# Reading the interface between a minibinder and a DsrE family protein

The binder covers a mixed surface on its target, a DsrE family protein from Neisseriales. On one side lies a loop rich in acidic residues and prolines. In the middle a helix ends in a glycine turn, and beyond it a second loop offers small side chains and a glutamine. The 82-residue minibinder lays two helices across this surface.

Target sequence: MKRFLFIINASPYGEERFLSAVRLALMLTDPEQEPVALQVFLMSDAVVAGLAGQETGGTAQNLGVMLAELVEAGAEVRLCRTCLASRGLLDAQFVAGAEIGNLGQLAAWTRAADQVLTF

Starting binder sequence: SNHANDSPAQLIKRLKRLEVKLEHAREVIARAERWFREAVRKGASKSAVEAHLSIWQAALGRLERIQQMYRDSQEDLRNALA

Predicted complex (target, then binder):
Amino acid sequence: MKRFLFIINASPYGEERFLSAVRLALMLTDPEQEPVALQVFLMSDAVVAGLAGQETGGTAQNLGVMLAELVEAGAEVRLCRTCLASRGLLDAQFVAGAEIGNLGQLAAWTRAADQVLTF
Amino acid sequence: SNHANDSPAQLIKRLKRLEVKLEHAREVIARAERWFREAVRKGASKSAVEAHLSIWQAALGRLERIQQMYRDSQEDLRNALA
């Protein structure tokens, strides 16, 4: 089974690259297609997508739905600890199934991945 | 099914791919169950416990859908060999 690592830096607000990344990730989980192991690591401003309770009035996205769909499809979702800390978010509530990760875990995922995509 | 006209060799390949998907789906269920049990054990909020339960229920539903795809492909293979 191929391993795909998505490293997402793009903000979920003010642009569409986060949305594009999630749409591609969800297509890779299609039950009719070749099985994949999907790993998503959120960095920089992308970490704000991991906060629980967001209802986005300024975008077409619903962040609470997007990450839930990935987790329900079997994706492993990690939020960069240092990126959370530098934004004052380390003690926040996160969406269910999202876990705090670190650069060591990212490096391990990078070494194990068959494909690495960055957004 | 979308696969009723596939050759027996194509259907056997599809069944093998679905077996891999079933194994992965069971791993996802086990992970979701652990998250739910941990949330309950730690005394997480009602909304957090409900969110983890929802993920676990969705994982079970995904398994059921893949199992149905597997059964449909078994029937397609039987028909292709008849």

All the structures here are computed models, so every effect on binding is a prediction and not a measurement. Each round alters the baseline, the best design up to that point. Replaced residues always belong to the binder, and the residues they touch belong to the target.

## The acidic loop and the patch around target Val71

Round 1 puts asparagine in place of Arg17, which rests on target Glu34 and Pro35, and leucine in place of Ile55, which touches Val71 and Ala96 from the second helix. The variant is predicted to bind much more tightly, and both replacements enter the baseline. Asn17 keeps only Pro35, while Leu55 adds Glu72 to its partners. Elsewhere on the binder, Lys13 gains a salt bridge to target Glu34, Ser45 and Ala48 reach target Gln93, and Met69 leaves target Glu32. The helices may be seated better, though neither replacement can be credited alone.

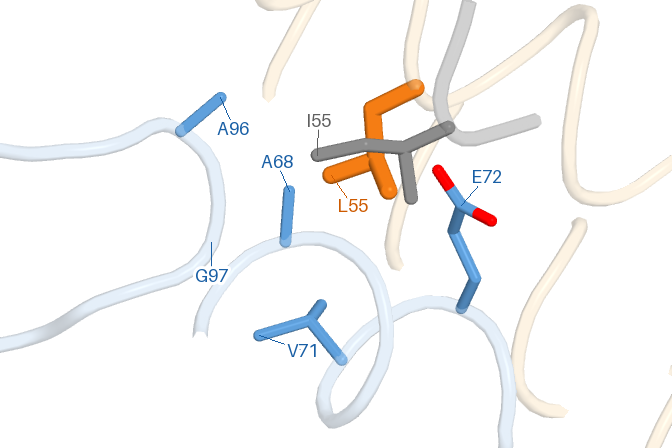
Leucine (new, orange) in place of Ile55 (old, gray), with target Val71, Glu72 and Ala96 in blue. Here and below, any dashes link polar atoms that lie close in one sampled model; the text goes by what most predictions agree on, which may be fewer bonds.

Round 2 tries glutamate in place of Lys21 and aspartate in place of His52. The lysine hydrogen-bonds to the backbone of target Asp30, Pro31 and Gln33, and the histidine lies against Ala96. The pair is predicted to be severely damaging. No reliable bound arrangement emerges, plausibly because the acidic loop repels Glu21, although Asp52 may contribute.

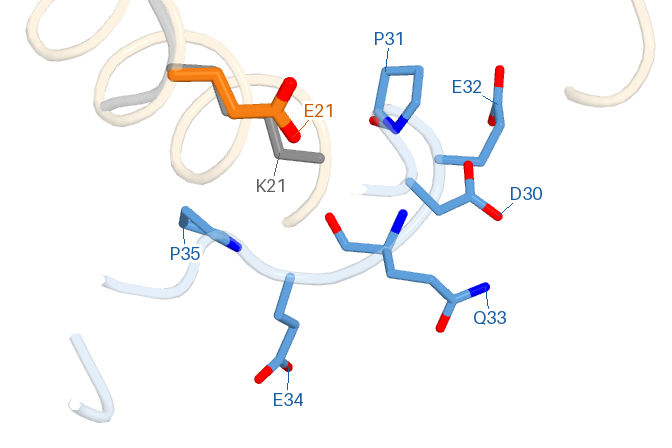
Glutamate in place of Lys21, overlaid on the baseline pose beside target Asp30 through Pro35.

Round 3 brings phenylalanine in place of His3, a loop residue hydrogen-bonded to target Glu32, and valine in place of Ala51, which grazes Ala96. This design is predicted to bind far more weakly. Its position on the target is uncertain. Phenylalanine cannot make the histidine's bond, and valine may crowd the second helix's contact face.

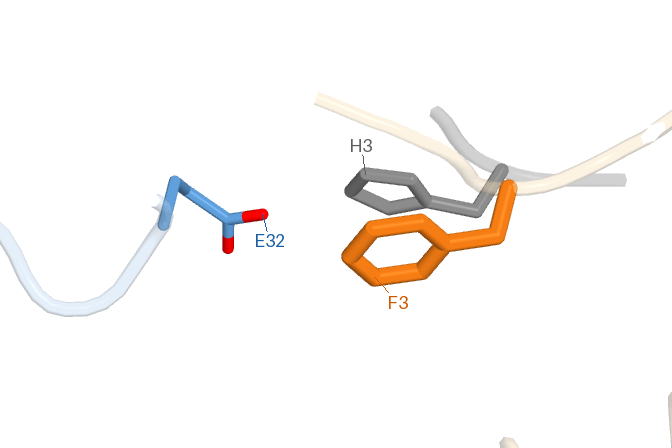
Phenylalanine in place of His3, with target Glu32.

Round 4 sets tyrosine in place of Arg31, which reaches from the first helix to hydrogen-bond with the backbone of target Gly74. The replacement is predicted to be highly damaging. The model settles on no clear complex. A rigid ring may suit this turn less well than a flexible, positively charged chain.

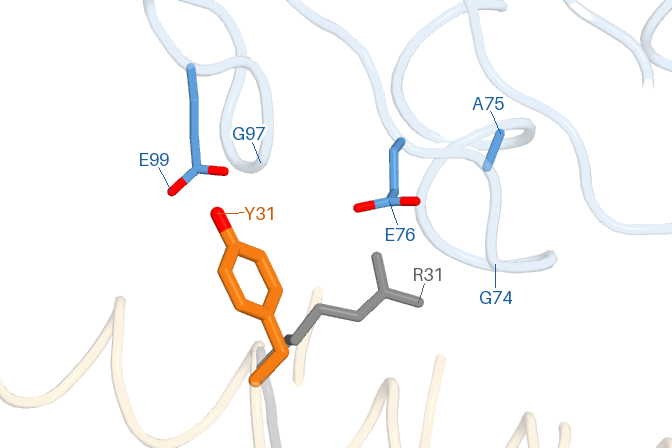
Tyrosine in place of Arg31, overlaid on the baseline pose near target Gly74, Glu76 and Glu99.

In round 5, lysine stands in place of Leu55, whose partners are target Val71, Glu72 and Ala96. The variant is predicted to bind much more weakly. It cannot be placed reliably, and the likely cost is burying a charge against a largely nonpolar patch.

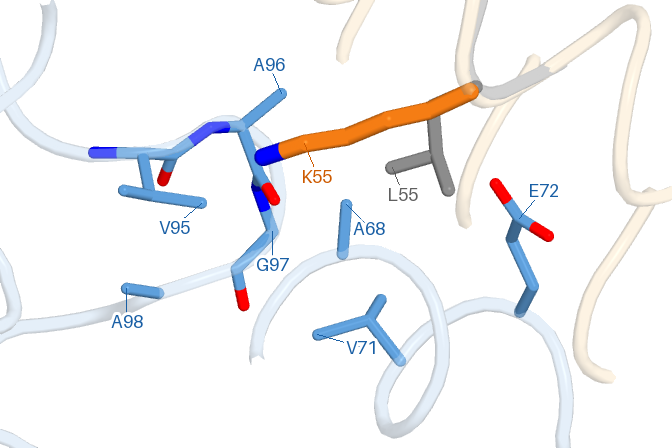
Lysine in place of Leu55, overlaid on the baseline pose by target Val71, Glu72 and Ala96.

Round 6 puts alanine in place of Val20, a first-helix residue resting on target Pro35. This design is predicted to bind more weakly. Alanine still reaches the proline, but binder Ser45 and Ala48 lose target Gln93. The larger valine may help set the angle of the whole binder.

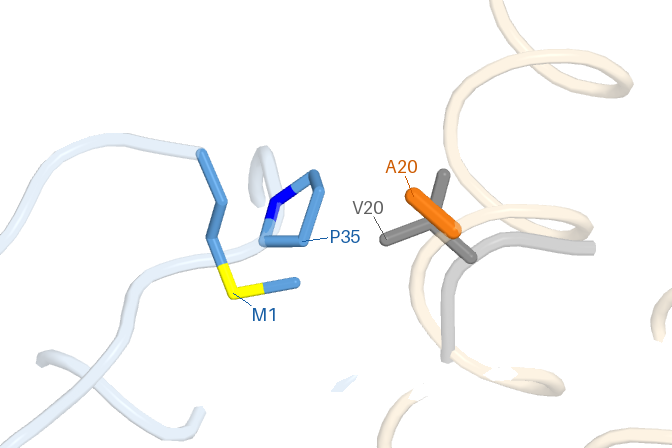
Alanine in place of Val20, with target Met1 and Pro35.

Round 7 combines asparagine in place of Ala48, which touches target Gln93, with histidine in place of Leu55, which lies on Val71, Glu72 and Ala96. Together they are predicted to be very damaging. Asn48 keeps its partner, but His55 loses Ala96, and binder Ser45 no longer bonds to Gln93. As in round 5, a more polar residue may suit position 55 poorly, though Asn48 could share the blame.

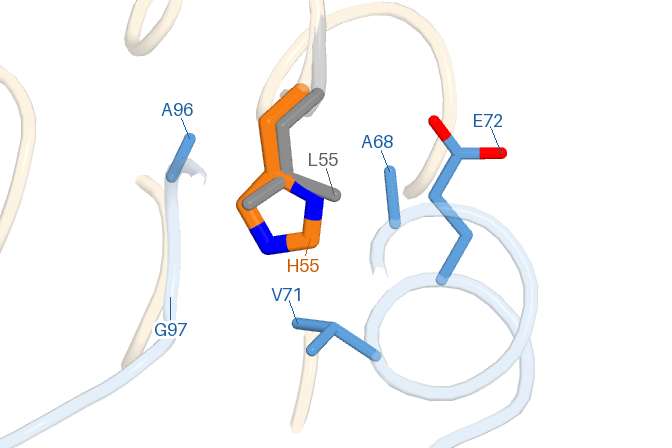
Histidine in place of Leu55, with target Val71, Glu72 and Ala96.

## The target's helix end and the neighboring glutamates

Round 8 tests isoleucine in place of Arg31, the hydrogen-bond donor to target Gly74. The variant is predicted to bind far more weakly. There is no dependable complex to inspect, but a branched hydrocarbon probably lacks the reach and polarity that this site favors.

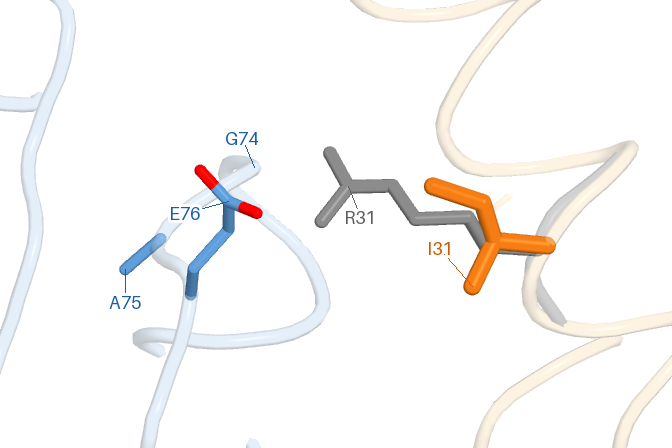
Isoleucine in place of Arg31, overlaid on the baseline pose near target Gly74, Ala75 and Glu76.

Round 9 introduces tyrosine in place of Val28, which sits against target Glu72 and Gly74, and asparagine in place of Ser45, which bonds to Gln93 from the loop between the helices. The combination is predicted to be strongly damaging. The binding geometry is left unresolved. Tyrosine may be too large for the close approach to the glycine, and asparagine may disturb the binder's loop.

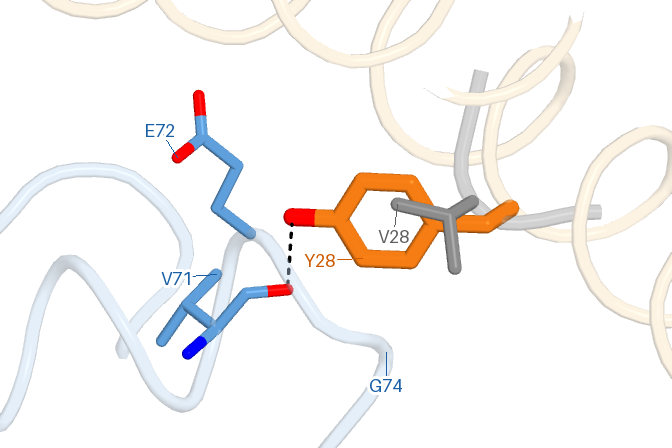
Tyrosine in place of Val28, with target Val71, Glu72 and Gly74.

Round 10 has proline in place of Arg62, which leans on target Ala73. This design is predicted to bind much more weakly, and it finds no convincing position. Proline lacks the backbone amide hydrogen that a helix uses, so it probably distorts the second helix as well as removing a contact.

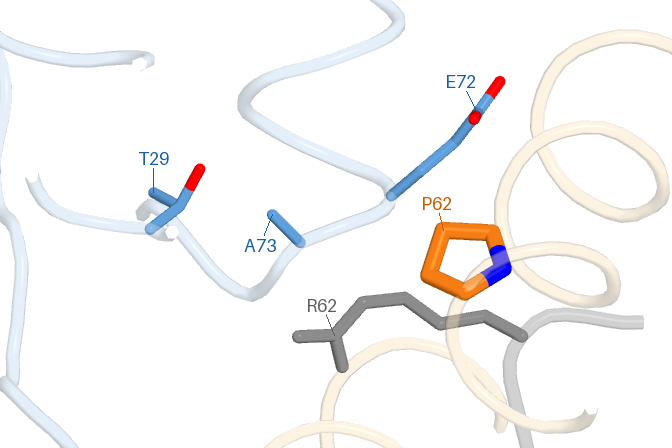
Proline in place of Arg62, overlaid on the baseline pose near target Thr29, Glu72 and Ala73.

Round 11 uses arginine in place of Lys13 and glutamate in place of Arg14. The old residues form salt bridges with target Glu34 and Glu32, respectively. The pair is predicted to be severely damaging. The new contacts are uncertain, but Glu14 is the likelier cause because it would set one negative charge against another.

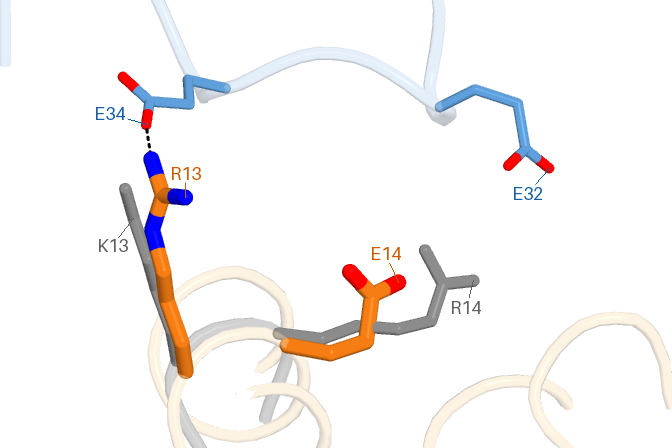
Arginine in place of Lys13 and glutamate in place of Arg14, with target Glu32 and Glu34.

Round 12 puts lysine in place of both Arg14, the salt-bridge partner of target Glu32, and Met69, which touches Pro31. The variant is predicted to bind far more weakly, with no trustworthy placement. Lysine keeps arginine's charge but not its forked hydrogen-bonding group, and at position 69 it would bring charge to a nonpolar ring. Either change could matter.

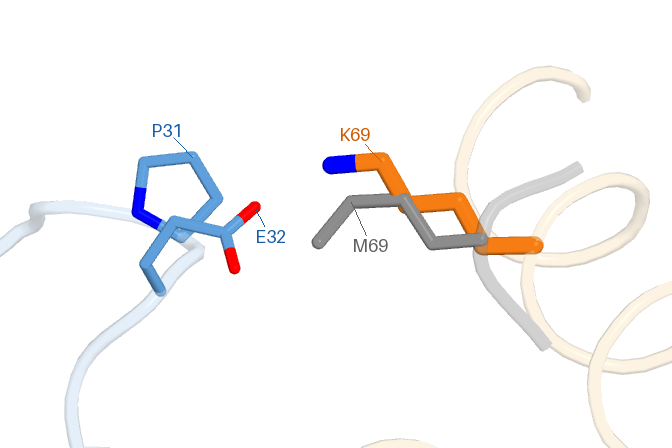
Lysine in place of Met69, with target Pro31 and Glu32.

Round 13 pairs tryptophan in place of Arg31, which bonds to target Gly74, with leucine in place of Arg62, which touches Ala73. These replacements are predicted to be highly damaging. No well-defined complex results. Removing two positive charges beside an acidic surface may be costly, as may the bulk of tryptophan.

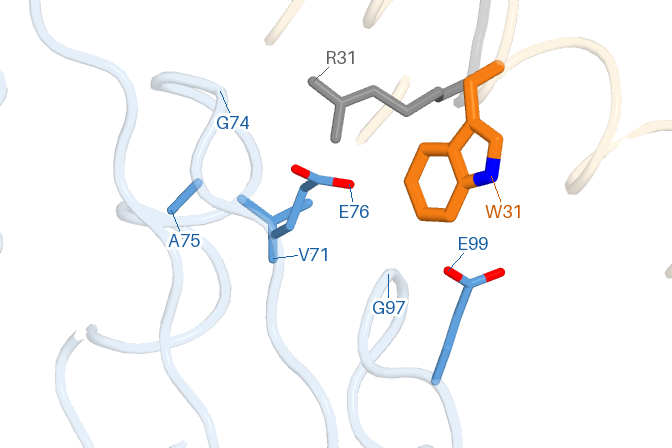
Tryptophan in place of Arg31, overlaid on the baseline pose near target Gly74, Glu76 and Glu99.

Round 14 changes only the partner of target Ala73, with asparagine in place of Arg62. The design is predicted to bind more weakly. Asn62 makes no lasting contact with the target, which suggests that it is too short to span the gap.

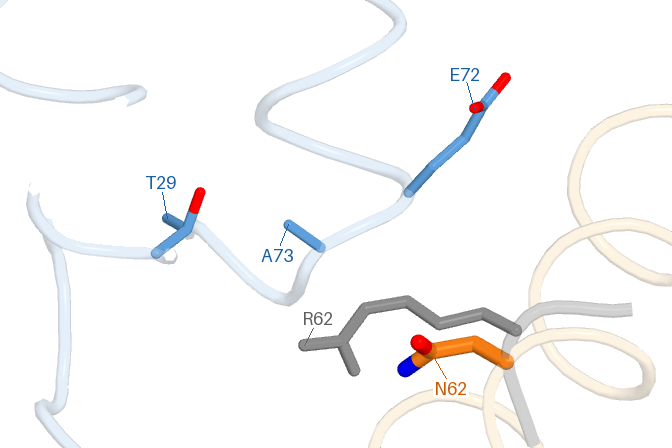
Asparagine in place of Arg62, with target Thr29, Glu72 and Ala73.

Round 15 tries lysine in place of Arg31, at the target's Gly74 backbone, and arginine in place of Met69, against Pro31. The combination is predicted to be very damaging, and the binder's position becomes unclear. Lys31 preserves the original charge, so suspicion falls on the new charge at position 69, as in round 12. Neither round isolates it.

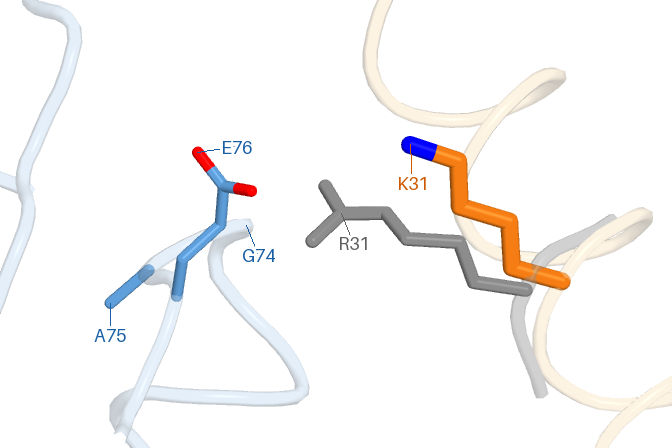
Lysine in place of Arg31, overlaid on the baseline pose near target Gly74, Ala75 and Glu76.

## The acidic loop's backbone and the target's amino terminus

Round 16 sets tyrosine in place of Lys21, which bonds to the backbone of target Asp30, Pro31 and Gln33 and lies against Pro31 and Pro35. The variant is predicted to bind much more tightly and becomes the baseline. Tyr21 bonds to the backbone of Asp30, Gln33 and Glu34 while nestling against Asp30, Pro31, Glu34 and Pro35. It probably suits this loop because aromatic rings pack well on prolines and its hydroxyl can still engage the backbone. Binder Ser47 also gains a hydrogen bond to target Gln93, and binder Arg62 gains one to the backbone of target Thr29. Binder His24 shifts from target Gly74 to Met1.

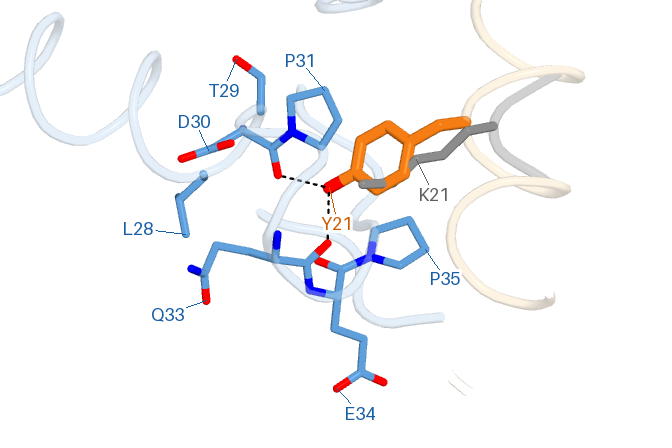
Tyrosine in place of Lys21, with target Asp30, Pro31, Gln33, Glu34 and Pro35.

Round 17 brings tryptophan in place of His52, which rests on target Ala96, and valine in place of Arg62, which now spans Thr29 and Ala73. This design is predicted to bind far more weakly. Its contacts cannot be read with confidence, but valine cannot supply the side-chain bond to Thr29, and tryptophan may overfill the space beside Ala96.

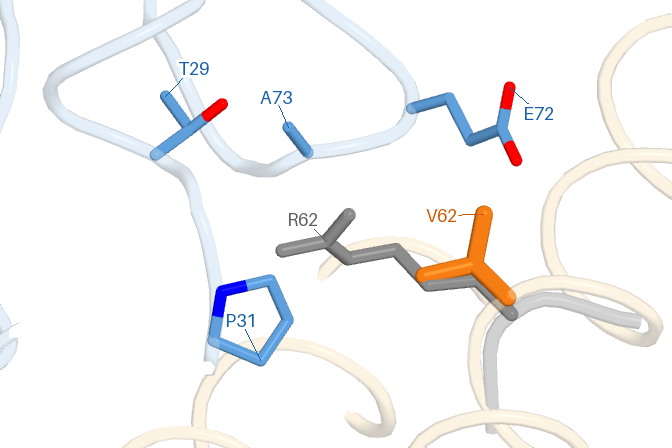
Valine in place of Arg62, overlaid on the baseline pose near target Thr29, Glu72 and Ala73.

Round 18 puts alanine in place of Arg62, the same link to target Thr29 and Ala73. The replacement is predicted to be strongly damaging. Ala62 has no consistent partner, binder Ser47 loses its bond to target Gln93, and binder Met69 loses a contact with target Glu32. The arginine therefore seems to steady the interface well beyond its own site.

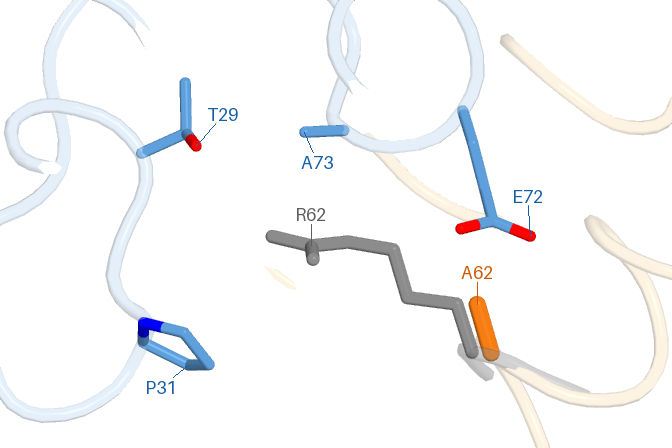
Alanine in place of Arg62, with target Thr29, Pro31, Glu72 and Ala73.

Round 19 combines methionine in place of His24, which touches target Met1, with lysine in place of Arg31, which bonds to Gly74. The pair is predicted to be advantageous, and both are kept. Met24 only brushes Met1, Pro35, Val36 and Ala73, Lys31 just reaches Glu76, and binder Tyr21 stops packing against target Asp30. These contacts do not explain the gain, though methionine may suit its nonpolar surroundings. The Gly74 bond appears dispensable in this setting.

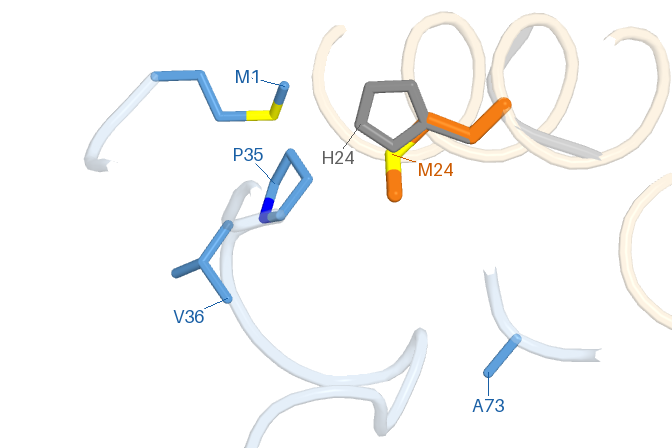
Methionine in place of His24, with target Met1, Pro35, Val36 and Ala73.

## The interface as a whole

The best design of the series comes from round 19 and carries Asn17, Tyr21, Met24, Lys31 and Leu55. It is predicted to bind much more tightly than the starting design, and its interface is modeled with confidence.

Its sequence: SNHANDSPAQLIKRLKNLEVYLEMAREVIAKAERWFREAVRKGASKSAVEAHLSLWQAALGRLERIQQMYRDSQEDLRNALA

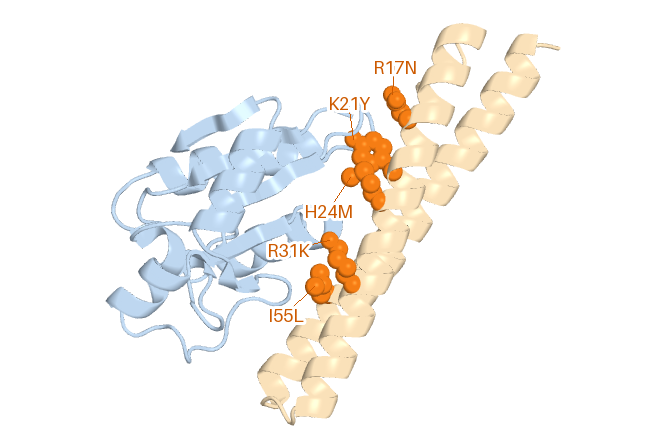
The whole complex, with the target in pale blue, the binder in pale orange and side chains that differ from the start as orange spheres.

At the target's acidic loop, the predictions favor tyrosine at binder position 21, the only replacement to improve a design on its own. Around it they favor valine at 20 against target Pro35, with histidine at 3 and arginine at 14 bonded to target Glu32 and methionine at 69 against target Pro31. The last three preferences rest on paired replacements.

Around the target's helix end, they favor a nonpolar residue such as leucine at binder position 55, a long arginine at 62, a flexible positive side chain at 31 and probably a compact residue at 28. Binder Trp35, lying on target Val71, Gly97 and Glu99, and binder Arg65, paired with target Glu72, also take part but remain untested. At the far loop, binder His52 covers target Ala96, while the small residues at 45, 47 and 48 meet target Gln93.

The predictions argue against acidic residues facing the acidic loop, charge on the nonpolar contacts, rings or branched hydrocarbons at 31, and proline or other shorter side chains at 62.